# Substitutions in an antibody Fv against a Kribbella NIPSNAP family protein

The surface covered by this antibody Fv, on a NIPSNAP family protein from Kribbella, was mostly helical, with a nonpolar stretch flanked by acidic and basic side chains. All structures and binding outcomes described here were computed, and none was measured.

Target sequence: MITCVVDYVIDPAEIEAFEEFGRRWIELVERHGGTHHGYFLPAEGASDRALALFSFPSLAAYEKYRALFGVDPDFVAADKIRDDSGCVLRYDRSFLRPLER

Starting Fv: VH: QVQLVQSGAEVKKPGASVKVSCKASGYIFTSNQISWVRQAPGQGLEWMGWIYEWFGKPNYAQKLQGRVTMTTDTSTSTAYMELRSLRSDDTAVYYCARLIMLGKKLRMLWGRGTLVTVSS VL: DIQMTQSPSSVSASVGDRVTITCRASQGISYSLAWYQQKPGKAPKLLIYAASRLPSGVPSRFSGSGSGTDFTLTISSLQPEDFATYYCQQRYRKSETFGGGTKVEIK

In silico complex, binder last:
Amino acid sequence: MITCVVDYVIDPAEIEAFEEFGRRWIELVERHGGTHHGYFLPAEGASDRALALFSFPSLAAYEKYRALFGVDPDFVAADKIRDDSGCVLRYDRSFLRPLER
Amino acid sequence: QVQLVQSGAEVKKPGASVKVSCKASGYIFTSNQISWVRQAPGQGLEWMGWIYEWFGKPNYAQKLQGRVTMTTDTSTSTAYMELRSLRSDDTAVYYCARLIMLGKKLRMLWGRGTLVTVSS
Amino acid sequence: DIQMTQSPSSVSASVGDRVTITCRASQGISYSLAWYQQKPGKAPKLLIYAASRLPSGVPSRFSGSGSGTDFTLTISSLQPEDFATYYCQQRYRKSETFGGGTKVEIK
Repeated sequence: MITCVVDYVIDPAEIEAFEEFGRRWIELVERHGGTHHGYFLPAEGASDRALALFSFPSLAAYEKYRALFGVDPDFVAADKIRDDSGCVLRYDRSFLRPLER
Repeated sequence: QVQLVQSGAEVKKPGASVKVSCKASGYIFTSNQISWVRQAPGQGLEWMGWIYEWFGKPNYAQKLQGRVTMTTDTSTSTAYMELRSLRSDDTAVYYCARLIMLGKKLRMLWGRGTLVTVSS
Repeated sequence: DIQMTQSPSSVSASVGDRVTITCRASQGISYSLAWYQQKPGKAPKLLIYAASRLPSGVPSRFSGSGSGTDFTLTISSLQPEDFATYYCQQRYRKSETFGGGTKVEIK
């Protein structure tokens, strides 16, 4: 089990586009073998930071999912939300192992 | 060449069930979605549902919820669509469709269709 | 499920004509729209995805545009092989419903 954390810097003026982008991405992750833990949007403090967390059974499963970026019709459609609105200014990804209880 | 080979035509009575198979002939790819689409004679395309090969939980059209089951068998590269409690308006050609990768290119493959006739 | 309304239901045109087909979604679907071509007795073929992208091998005379609720498929110069029925499909969420189709007939 591997967890991906995406740390976004967003344009607050485009928050509605970012919300739609996030909703689409939740479904894409789950259709392709992942478990999405949610998008976390600005509430108090900084207005321009957001997080998304999702997990795959392995890095190999994550790699299969990544191979669809820029190619799969539904991934391309979701990317157009981000690209046309400019809602994501930059992002970082981290890959972490879950701590078992 | 990768092809989708569907099971043959079937004639059923109202109230029966039908199970249509869709086998990938050739190389198995990482593409996950398998869709089922039907077309009644002289009518348009109707989406029935999709299943992702390795996830296993399908999504069905609302009007078919409760009557349809979609499954996969990854060991044989075969998808199945079962439609129960058949009615005469279920008479249609049933297609499977699959997204596959050929090198860096995505291609949607379609089966040739399976005619299911429901008549008394 | 999201309803897709396609118009016109049919069009008669000559070789070389510009043909425009529209599709309207019952709610916003962003860019999540595909177009398919189907010839009599054949399975459908993907023409356009993500509203405007062409798969490899699709002629450049086909183009798609739109986002949200209103979408257009354009054939810039109709060829004899373009005689077919065209369907839009939304791919926005769990359901992936089709429009009613547009039959393109050559005069």

Numbering runs sequentially along each chain, and Fv residues are marked heavy or light. At the start, the light chain lay across target P73, V76, A77 and I81 and reached toward E20, R24 and E27. The heavy chain met target R31, H32, K64 and the loop around V71. Each round was compared with the parent sequence, the best design up to that point.

## 1. Light Y92P

Light Y92, in CDR-L3, rested against target E20 and R24, hydrogen bonding to E20 and making a backbone hydrogen bond with R24. With proline there, the design ranked far lower and was dropped. No reliable pose emerged. Proline lacks the phenol group and restricts the backbone, and either could explain the loss.

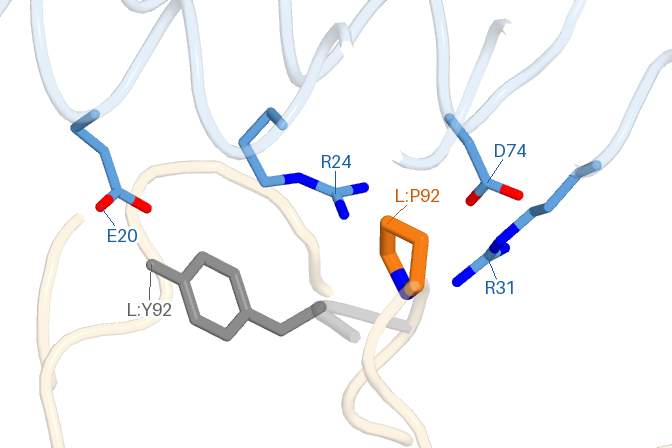
Light Y92P laid onto the parent pose near target E20 and R24, with the old side chain gray, the new one orange and target residues blue. These views use one predicted model apiece and draw its polar contacts as dashes; some don't hold up in repeat predictions, and the text doesn't count them.

## 2. Light Y31V

In CDR-L1, light Y31 lay along target A77, K80, I81 and D84 and hydrogen bonded to D84. The valine variant underperformed badly in silico. Its placement was uncertain, but valine was probably too short to span this stretch of helix, and it offered no hydroxyl.

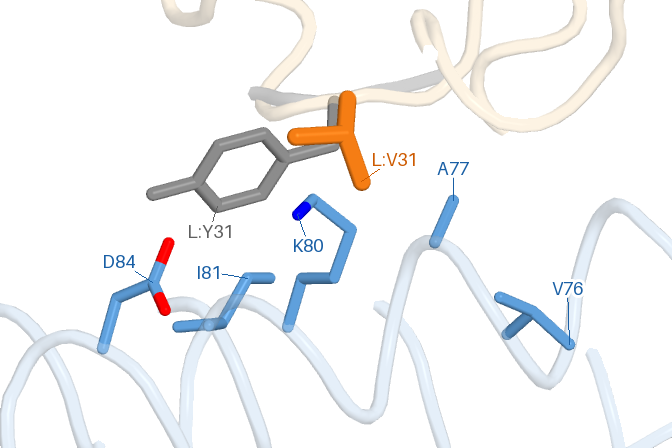
Light Y31V laid onto the parent pose beside target A77, K80, I81 and D84.

## 3. Heavy Y52W and light Y92I

Heavy Y52, in CDR-H2, touched target R31 and H32, while light Y92 held target E20 and R24. The pair of substitutions came out behind in the prediction. The model settled on no clear pose. Losing the hydrogen bond to target E20 may have mattered, though that could not be separated from the added bulk of tryptophan.

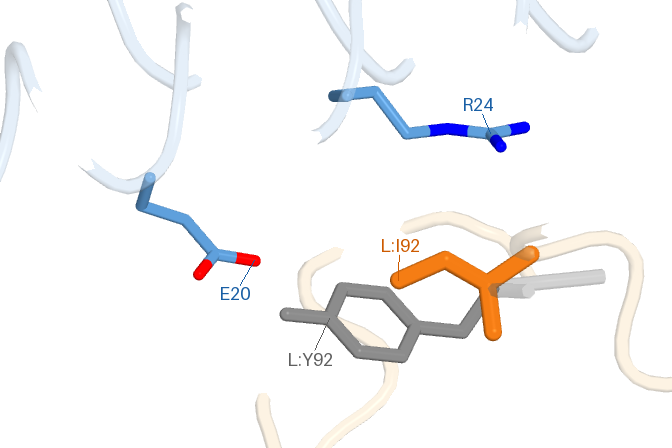
Light Y92I with target E20 and R24.

## 4. Light R91N and Y92E

Light R91 formed a salt bridge with target D74, next to light Y92 on target E20 and R24. Replacing both gave a design that scored far below the parent sequence. It could not be placed with confidence. Removing a positive charge near target D74 and adding a negative one near E20 may both have been unfavorable.

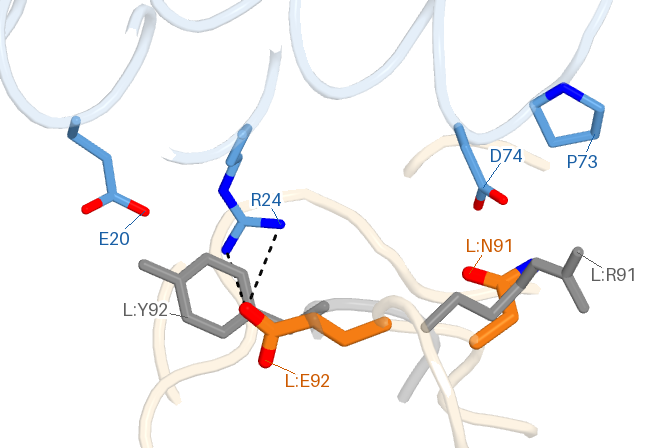
Light R91N and Y92E among target E20, R24, P73 and D74.

## 5. Light Y31L

This round put leucine in place of light Y31, which covered target A77, K80, I81 and D84. The variant fell far behind in the prediction, and its pose was unresolved. Taken with valine, this suggested that hydrophobicity was insufficient here and that the flat ring, its hydroxyl or both were needed.

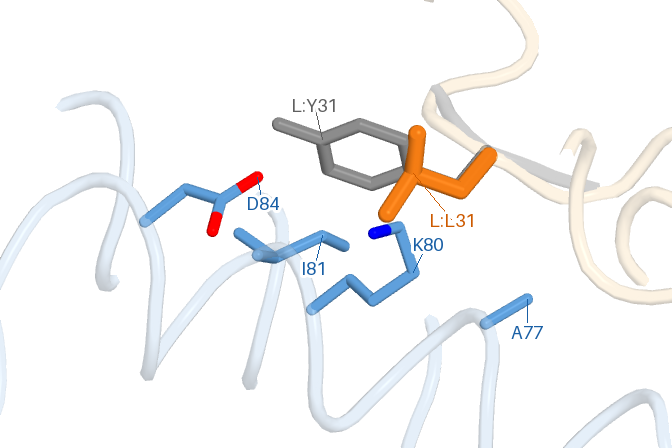
Light Y31L superimposed on the parent pose near target A77, K80, I81 and D84.

## 6. Heavy N32F and K104G

Neither heavy N32 in CDR-H1 nor heavy K104 in CDR-H3 touched the target consistently. The double substitution ranked much lower and yielded no dependable pose. The contacts did not explain this, although a bulky ring or a flexible glycine might have altered the loops.

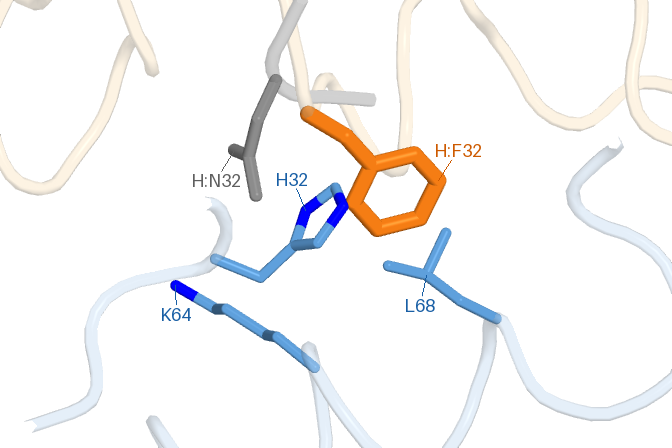
Heavy N32F near target H32, K64 and L68.

## 7. Light Y49S and A50V

Light Y49, a framework residue, sat against target P73 and V76, and light A50 in CDR-L2 against V76 and A77. Together the substitutions underperformed in silico, with no trustworthy pose. Serine may have uncovered the nonpolar patch, or valine may have crowded a space suited to alanine.

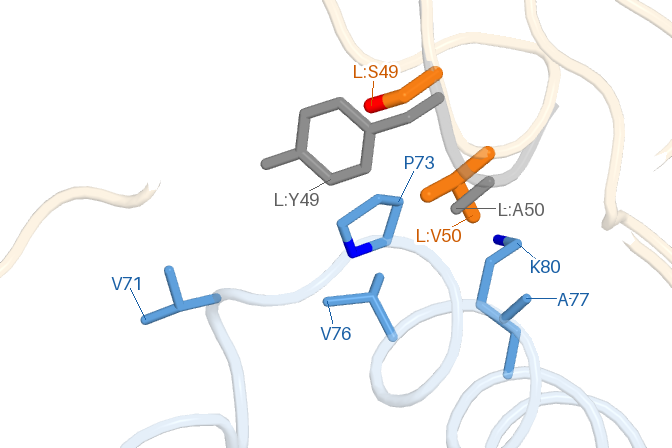
Light Y49S and A50V beside target P73, V76 and A77.

## 8. Heavy Y52H

Histidine replaced heavy Y52, which leaned on target R31 and H32. The variant ranked about level with the starting Fv, which remained the parent sequence. The new ring kept only the contact with target H32, suggesting that packing against R31 from this position contributed little.

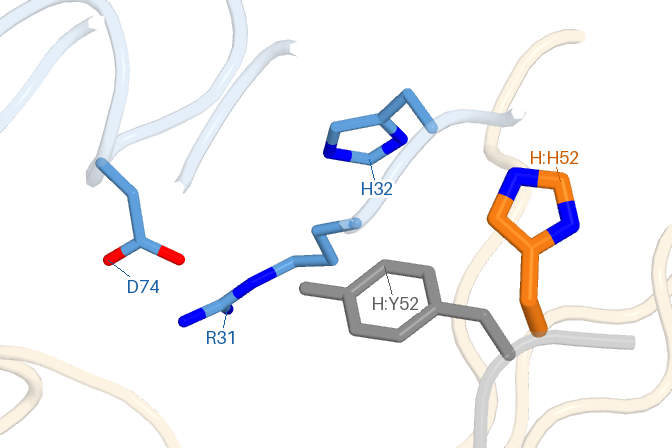
Heavy Y52H with target R31, H32 and D74.

## 9. Light R93S

Light R93, in CDR-L3, made a salt bridge with target E27 and a backbone hydrogen bond with target R31. The serine variant outperformed the starting Fv by a wide margin in silico and became the parent sequence.

Serine itself made no steady contact. Elsewhere, heavy M101 gained packing against target L68, and light S52 hydrogen bonded to target K80. Light E96 lost both its salt bridge with target R31 and its close approach to the like-charged D74, while light R91 stopped packing against D74 but kept that salt bridge. Removing a long cation near target R24 and R31 may have eased repulsion or crowding and let the Fv settle differently.

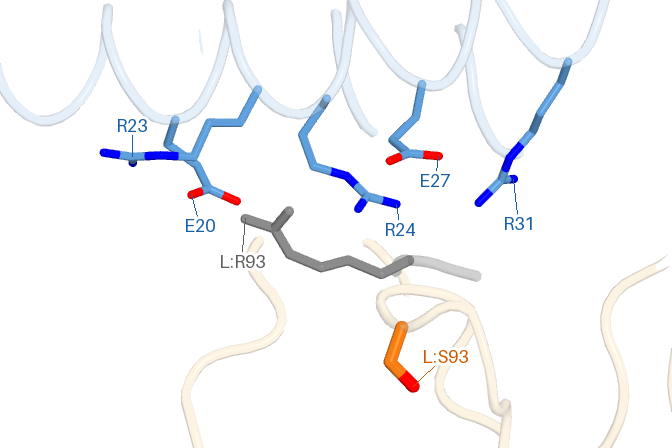
Light R93S near target R23, R24, E27 and R31.

## 10. Heavy L99I and light S30Y

In the new parent sequence, heavy L99 in CDR-H3 touched target P73, and light S30 in CDR-L1 touched target I81. This variant scored below it and was set aside. Isoleucine still met target P73, and tyrosine reached E20 as well as I81, so the contacts gave no clear reason for the decline.

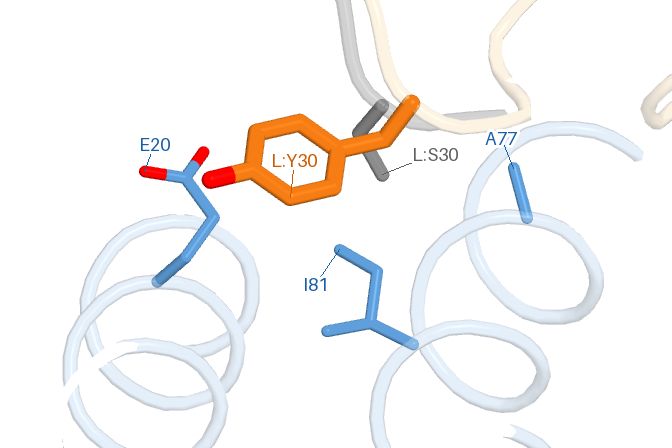
Light S30Y with target E20, A77 and I81.

## 11. Light Y49F and R91E

Light Y49 covered target P73 and V76, and light R91 paired with target D74. With both substituted, the design came out far behind in the prediction. No pose was well defined. Placing a carboxylate opposite target D74 seemed a likelier cause than removing a hydroxyl, but neither substitution was tested alone.

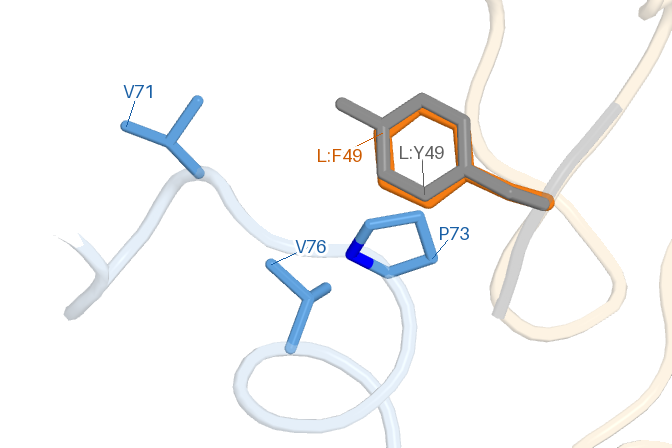
Light Y49F laid onto the parent pose beside target V71, P73 and V76.

## 12. Light S30T

Light S30, in contact with target I81, was enlarged by a methyl group. The prediction was essentially unchanged, and the substitution was not kept. Threonine touched target E20 and I81, while the hydrogen bond from light S52 to target K80 disappeared. The position appeared to tolerate either small polar residue.

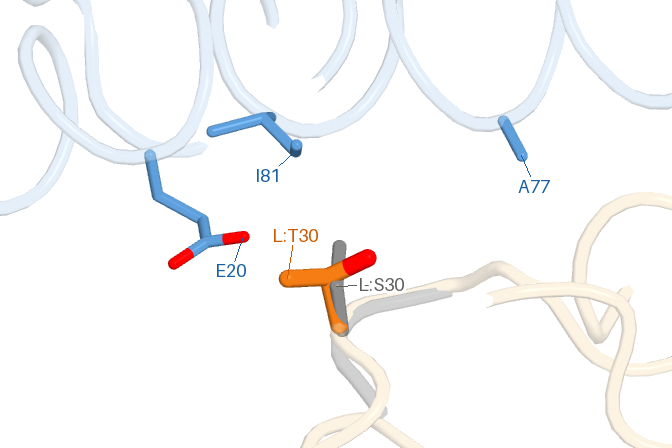
Light S30T near target E20, A77 and I81.

## 13. Light Y92V

Valine took the place of light Y92, which packed and hydrogen bonded at target E20 and R24. It ranked lower than the parent sequence. The valine only grazed target R24 and R31. Light S93 now hydrogen bonded to and packed against target E27, but light E96 again approached target D74, and the L68 and K80 contacts gained in round 9 were lost. The tyrosine probably helped to orient the whole Fv.

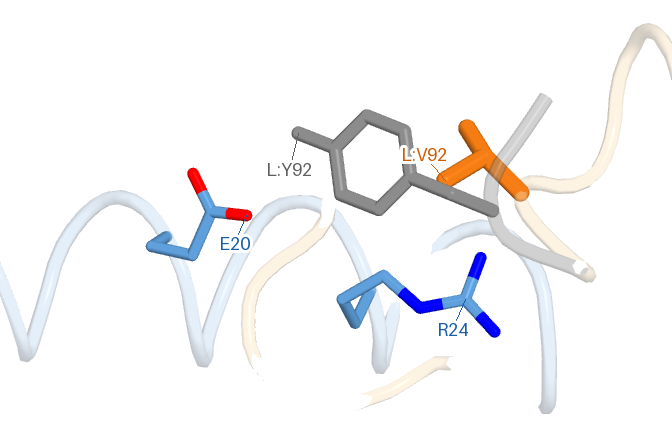
Light Y92V beside target E20 and R24.

## 14. Heavy F55S and L106V

Heavy F55 in CDR-H2 lay on target G33, and heavy L106 in CDR-H3 on target P73. This pair came out ahead in the prediction and was carried forward.

Valine kept the contact with target P73, while serine packed against target R31 and hydrogen bonded to its backbone. Heavy N32 gained packing and a hydrogen bond with target H32, and heavy W54 reached target L68. A smaller residue may have let CDR-H2 sit closer, although the gain could not be assigned to either substitution alone.

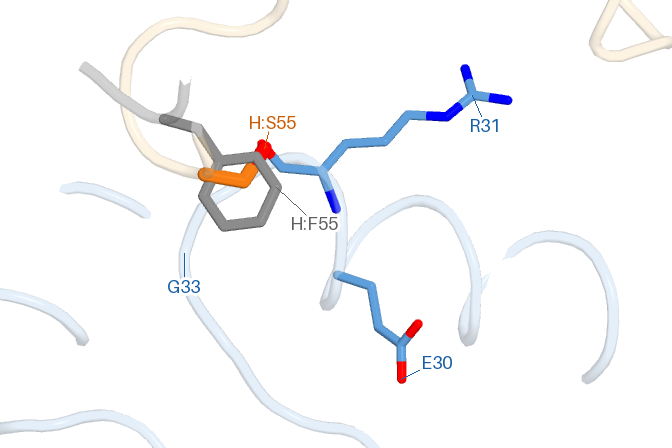
Heavy F55S with target E30, R31 and G33.

## 15. Heavy N32F

Heavy N32, now packed against and hydrogen bonded to target H32, was changed to phenylalanine. The variant scored below the parent sequence and was discarded. The ring met target L68 instead, heavy W54 lost its contact there, and heavy S55 lost its hold on target R31. Phenylalanine probably displaced the tryptophan while removing a useful polar contact.

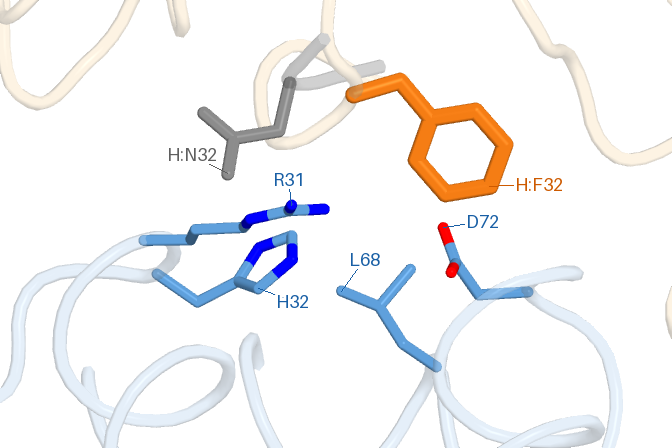
Heavy N32F among target R31, H32, L68 and D72.

## The final design and what the predictions favored

The best design came from round 14. It carried light R93S with heavy F55S and L106V, and ranked far higher than the starting Fv in silico.

Final Fv: VH: QVQLVQSGAEVKKPGASVKVSCKASGYIFTSNQISWVRQAPGQGLEWMGWIYEWSGKPNYAQKLQGRVTMTTDTSTSTAYMELRSLRSDDTAVYYCARLIMLGKKVRMLWGRGTLVTVSS VL: DIQMTQSPSSVSASVGDRVTITCRASQGISYSLAWYQQKPGKAPKLLIYAASRLPSGVPSRFSGSGSGTDFTLTISSLQPEDFATYYCQQRYSKSETFGGGTKVEIK

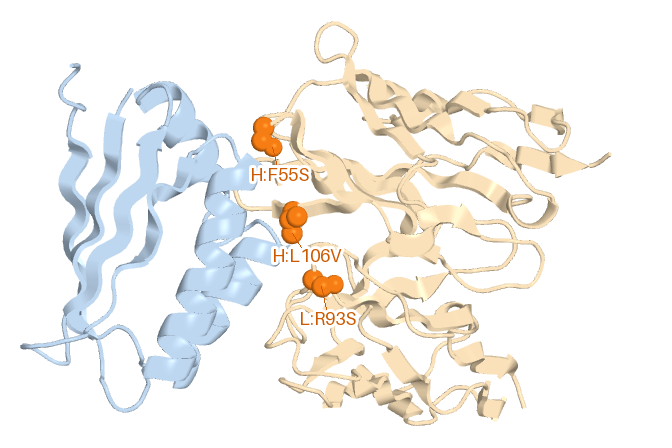
The final complex, with the target pale blue, the Fv pale orange and side chains that differ from the start as orange spheres.

The predictions favored tyrosine at light 31, spanning target A77 to D84, and at light 92, against target E20 and R24. Each combined broad packing with hydrogen bonding. Paired substitutions suggested, less firmly, a positive charge at light 91 for target D74, and an aromatic light 49 beside a small light 50 over target P73, V76 and A77.

On the heavy chain, the favored design placed the small polar N32 and S55 at target H32 and R31, alongside the aromatic heavy W50, Y52 and W54. Aliphatic heavy L99, M101 and V106 covered target L68, V71 and P73. Heavy K57 and light K94 formed modelled salt bridges with target E30 and E27, though neither lysine was varied.

The predictions argued against aliphatic replacements for light Y31 or Y92, phenylalanine at heavy 32 and, probably, acidic residues facing target D74 or E20. At light 93 they strongly preferred serine to arginine, even at the cost of a salt bridge.